Minibinder variants against a phage DNA packaging protein

Target, a phage DNA packaging protein: MATYLSIDDGLMRALGYLDDADSATIARMTMVLAAAEHYVQGAIGESNTFYTSADVKELYTLACNSLAVTWFNAAGDTGDTSTAQQIIGQLRGSYSEVVANNDTTEDSQQA

Starting minibinder: SMATKLLAELKKEIAADEEAKNLDTGDMAISVDEKKQTVTLTWDGTDYTFPLLRQENEEKTIALHTAIMVEGLVIAVRALEAAAN

All structures and effects on binding were computed, not measured, and reflect how a predictive model judged the interface.

The first trial took the starting design as the parent sequence and replaced P with A at binder position 51. By the model's reckoning, the variant was a weaker binder. P51, on strand 3, had rested against target W71, and alanine probably offered that aromatic ring less surface. The variant could not be placed reliably on the target.

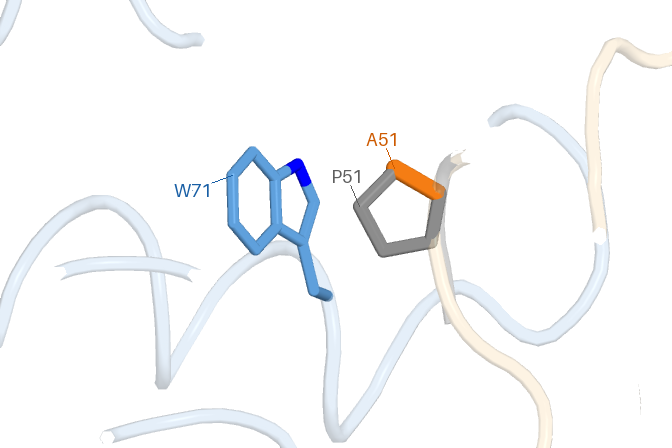
P to A at position 51 near target W71, overlaid on the parent's pose, with the old side chain gray, the new one orange and the target blue. Throughout, dashed lines are the polar contacts of just the one model drawn; a bond that most other predictions lack is treated as absent in the text.

The second trial, Y to W at position 48, was a predicted downgrade to binding. On strand 3, Y48 had lain across target A24, A27, R28 and M31. The larger indole may not have fitted that helical surface, though its contacts remained uncertain.

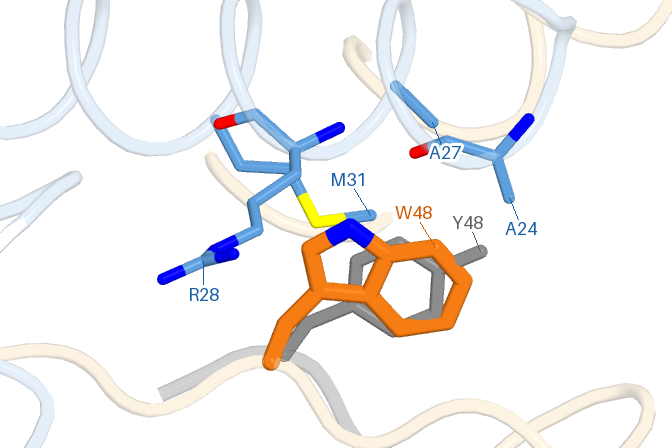
Y to W at position 48, overlaid on the parent's pose, with target A24, A27, R28 and M31.

The third trial, I to M at position 68, may well have loosened binding, according to the model. I68, on helix 2, had nestled among target M31, A34, A35 and H38. No dependable pose emerged, but flexible methionine plausibly filled this patch less well than branched isoleucine.

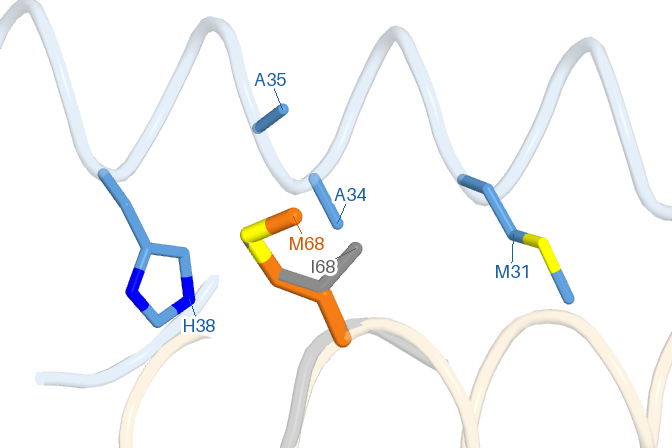
I to M at position 68, overlaid on the parent's pose, with target M31, A34, A35 and H38.

The fourth trial combined G to E at position 72 with L to V at position 80, both on helix 2. The model reckoned this variant weaker than the parent sequence. G72 had grazed target A27, T30 and M31, while L80 had leaned on target S23. Glutamate may have forced bulk and charge into a narrow gap, but the pose was uncertain and neither replacement was tested alone.

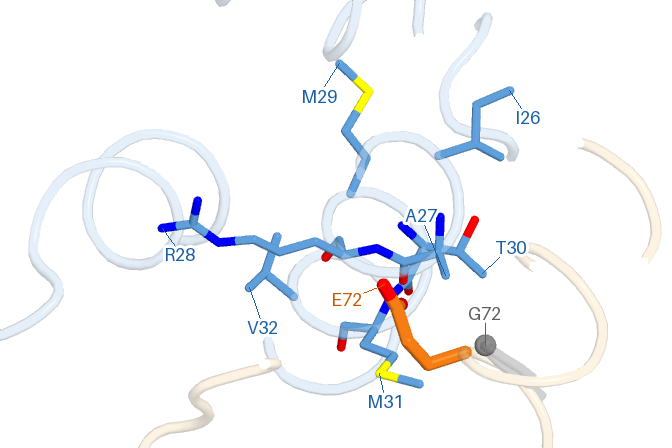
G to E at position 72, overlaid on the parent's pose, with target I26 through V32.

The fifth trial, K to S at position 36 with P to L at position 51, amounted to a computed downgrade. K36, in a binder loop, had made no lasting contact with the target. Losing the proline against target W71 seemed the likelier cause, although there was no trustworthy pose to check.

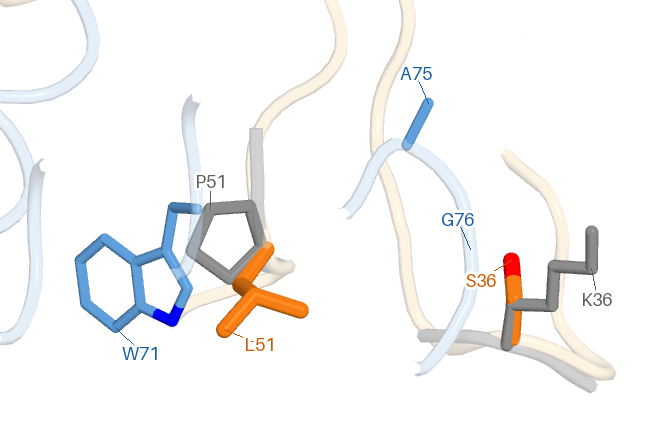
P to L at position 51 and K to S at position 36, overlaid on the parent's pose, with target W71, A75 and G76.

Taken alone, P to Y at position 51, the sixth trial, was expected to bind less tightly than the parent sequence. Tyrosine could in principle have stacked on target W71, but the model found no convincing arrangement. Proline's compact shape may have mattered more than aromatic surface.

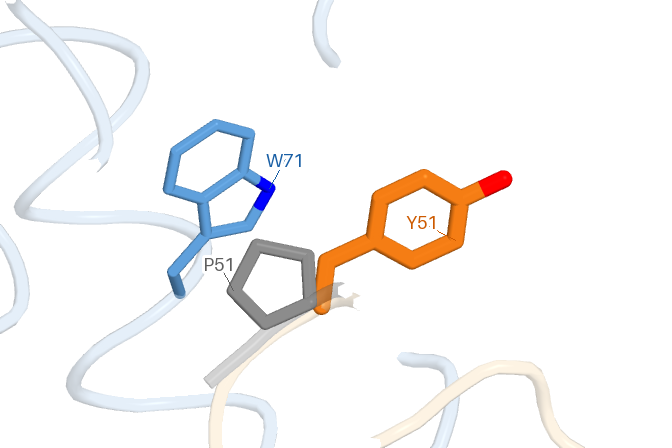
P to Y at position 51, overlaid on the parent's pose, with target W71.

The seventh trial, L to N at position 64, gave a weaker binder by the model's estimate. L64, on helix 2, had packed against target H38. Polar asparagine presumably covered the histidine ring less well, though its placement was unresolved.

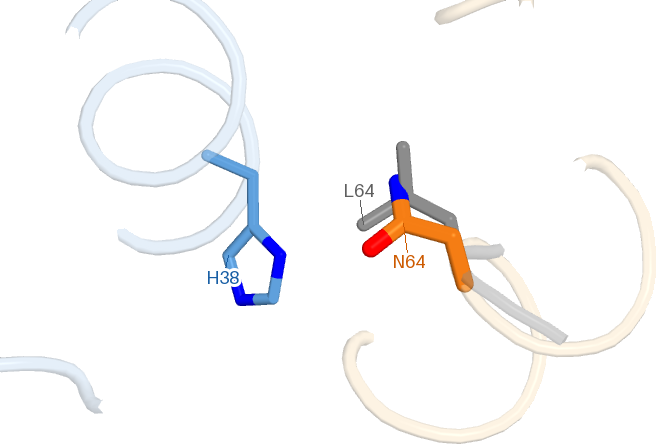
L to N at position 64, overlaid on the parent's pose, with target H38.

The eighth trial, L to Y at position 64, counted as a predicted downgrade. It too lacked a reliable pose. Together with asparagine, the bulky tyrosine suggested that the spot beside target H38 suited a medium aliphatic side chain.

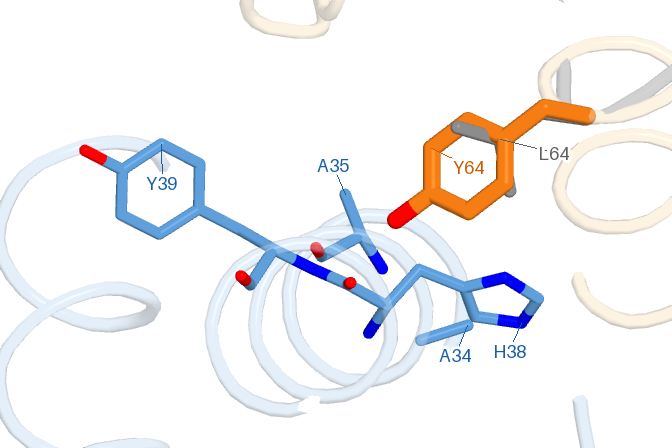
L to Y at position 64, overlaid on the parent's pose, with target A34, A35, H38 and Y39.

The ninth trial, P to V at position 51, may well have weakened binding, going by the prediction. Valine's contacts could not be assigned. With alanine, leucine and tyrosine variants also trailing, proline's rigid ring seemed to supply a backbone shape or a fit to target W71 that the others lacked.

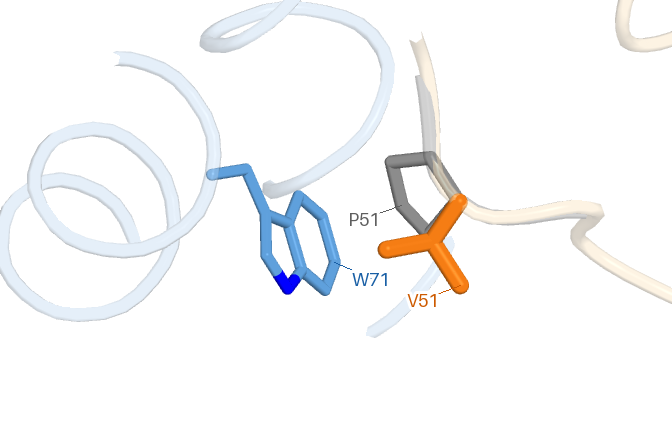
P to V at position 51, overlaid on the parent's pose, with target W71.

The tenth trial paired I to L at position 75 with L to E at position 80. By the model's reckoning, this was a far stronger binder. On helix 2, L75 kept isoleucine's contact with target T30, while E80 still lay against target S23 and added a hydrogen bond to it. A carboxylate suits a serine hydroxyl, but the gain could not be credited to either replacement separately. Both entered the parent sequence.

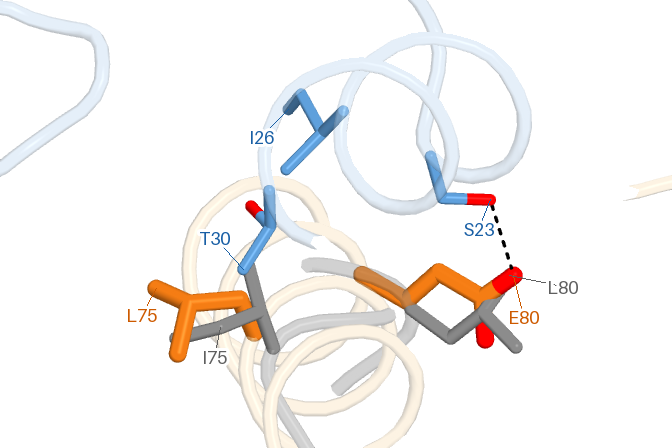
I to L at position 75 and L to E at position 80, with target S23, I26 and T30.

The eleventh trial, T to N at position 38, was a predicted upgrade and was carried forward. On strand 2, T38 had packed against G76 in a target loop, whereas N38 only brushed target G76 and D77. These lighter contacts did not explain the improvement.

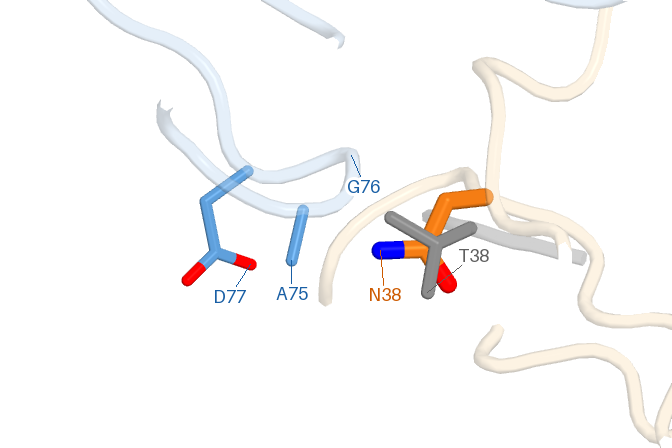
T to N at position 38, with target A75, G76 and D77.

On its own, G to I at position 72, the twelfth trial, was expected to bind far less tightly than the parent sequence. No credible pose was found. Glycine had sat just within reach of target A27, T30 and M31, so isoleucine, like glutamate earlier, probably kept helix 2 from approaching closely.

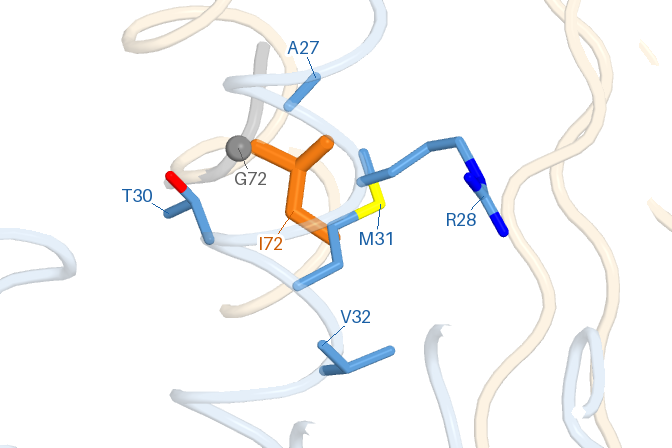
G to I at position 72, overlaid on the parent's pose, with target A27, R28, T30, M31 and V32.

The thirteenth trial, F to L at position 50, gave a stronger binder in the model's judgment and joined the parent sequence. On strand 3, F50 had contacted target M31 and A35. L50 met target M31 and V32 instead, and binder P51 gained a contact with target A35. The smaller hydrophobic side chain may have let the strand settle more snugly.

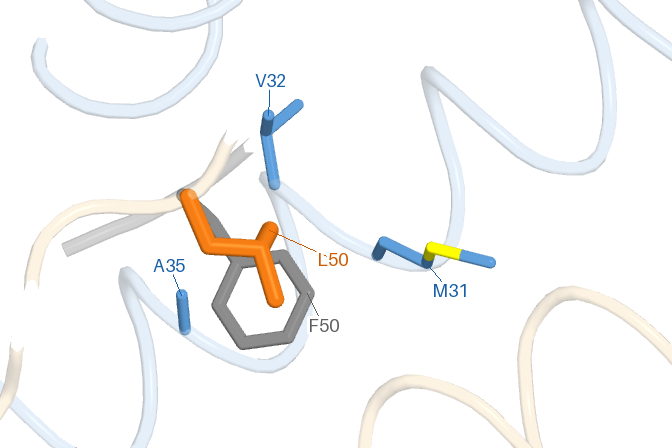
F to L at position 50, with target M31, V32 and A35.

The fourteenth trial, L to M at position 53 with L to S at position 73, was a large computed downgrade. In its loop, M53 retained leucine's contacts with target A35 and Y39. On helix 2, S73 scarcely reached target M31, which L73 had pressed against, and binder P51 lost target A35. Uncovering the hydrophobic M31 was a plausible cause, though the two replacements were not separated.

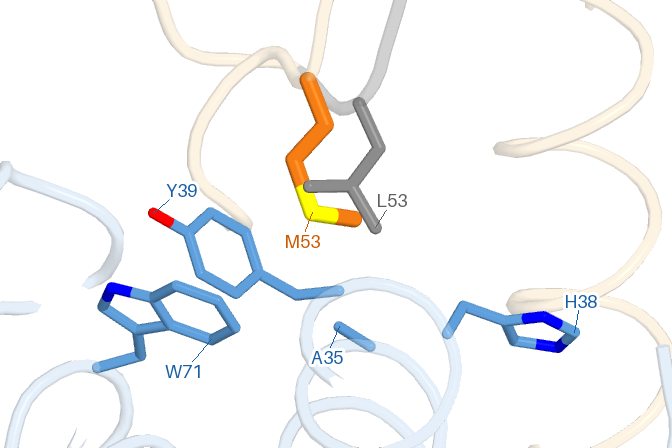
L to M at position 53, with target A35, H38, Y39 and W71.

Taken alone, T to S at position 49, the fifteenth trial, was predicted to bind about as tightly as the parent sequence. T49, on strand 3, had skimmed target V32 and G76, while S49 rested on target A75 and hydrogen-bonded to its backbone. The new bond brought no evident benefit, perhaps because it merely replaced one to water, and threonine stayed.

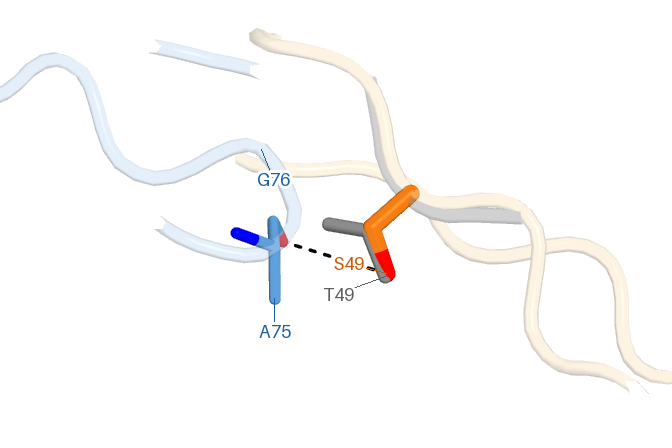
T to S at position 49, with target A75 and G76.

The sixteenth trial combined L to F at position 50 with A to V at position 79. The model reckoned the variant a far weaker binder. On helix 2, V79 packed against target I26, which A79 had only grazed, and L75 also reached it. However, F50 traded target V32 for A35 again, and binder P51 lost its A35 contact. Restoring phenylalanine likely explained some of the drop, but valine may have contributed.

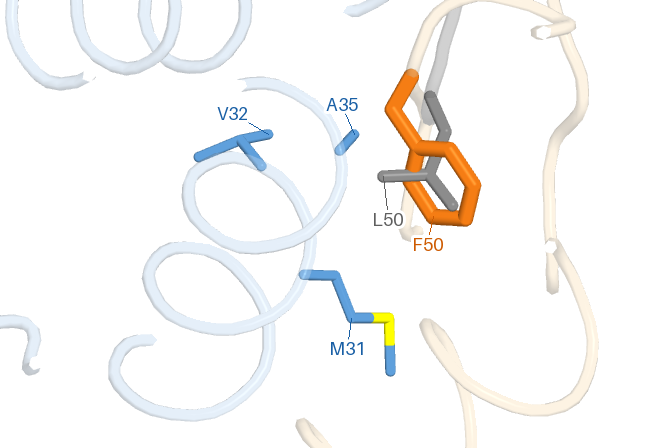
L to F at position 50, with target M31, V32 and A35.

The best design came from the thirteenth trial and was predicted, with a confident interface, to bind far better than the start. It carried T to N at position 38, F to L at position 50, I to L at position 75 and L to E at position 80.

Final sequence: SMATKLLAELKKEIAADEEAKNLDTGDMAISVDEKKQNVTLTWDGTDYTLPLLRQENEEKTIALHTAIMVEGLVLAVRAEEAAAN

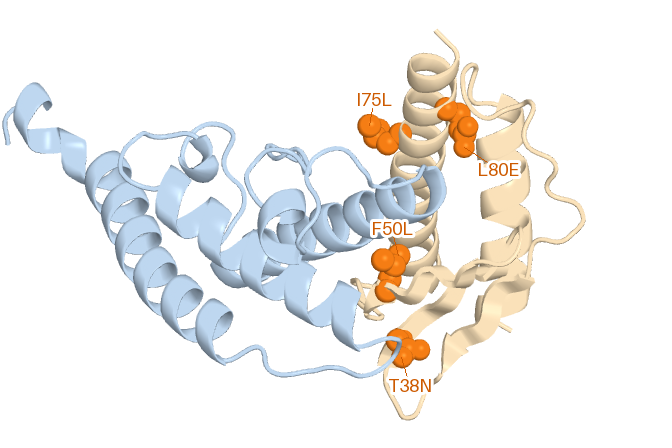
The final complex, with the target pale blue, the binder pale orange and side chains that differ from the start as orange spheres.

Overall, the predictions favored a binder that surrounded target M31 with hydrophobic side chains, here Y48, L50, I68, M69 and L73. Shape mattered: tyrosine was preferred to tryptophan at 48, leucine to phenylalanine at 50, and isoleucine to methionine at 68. They also favored proline at 51 against target A35 and W71, leucine at 64 against target H38, and asparagine at 38 near the target's G76 loop. Leucine at 53 covered target A35 and Y39, while leucine at 75 on target T30 and a hydrogen-bonding glutamate at 80 on target S23 were favored as a pair. The predictions argued against replacing P51, adding bulk at 72, putting a polar or aromatic residue at 64 and, less certainly, placing a small polar residue at 73.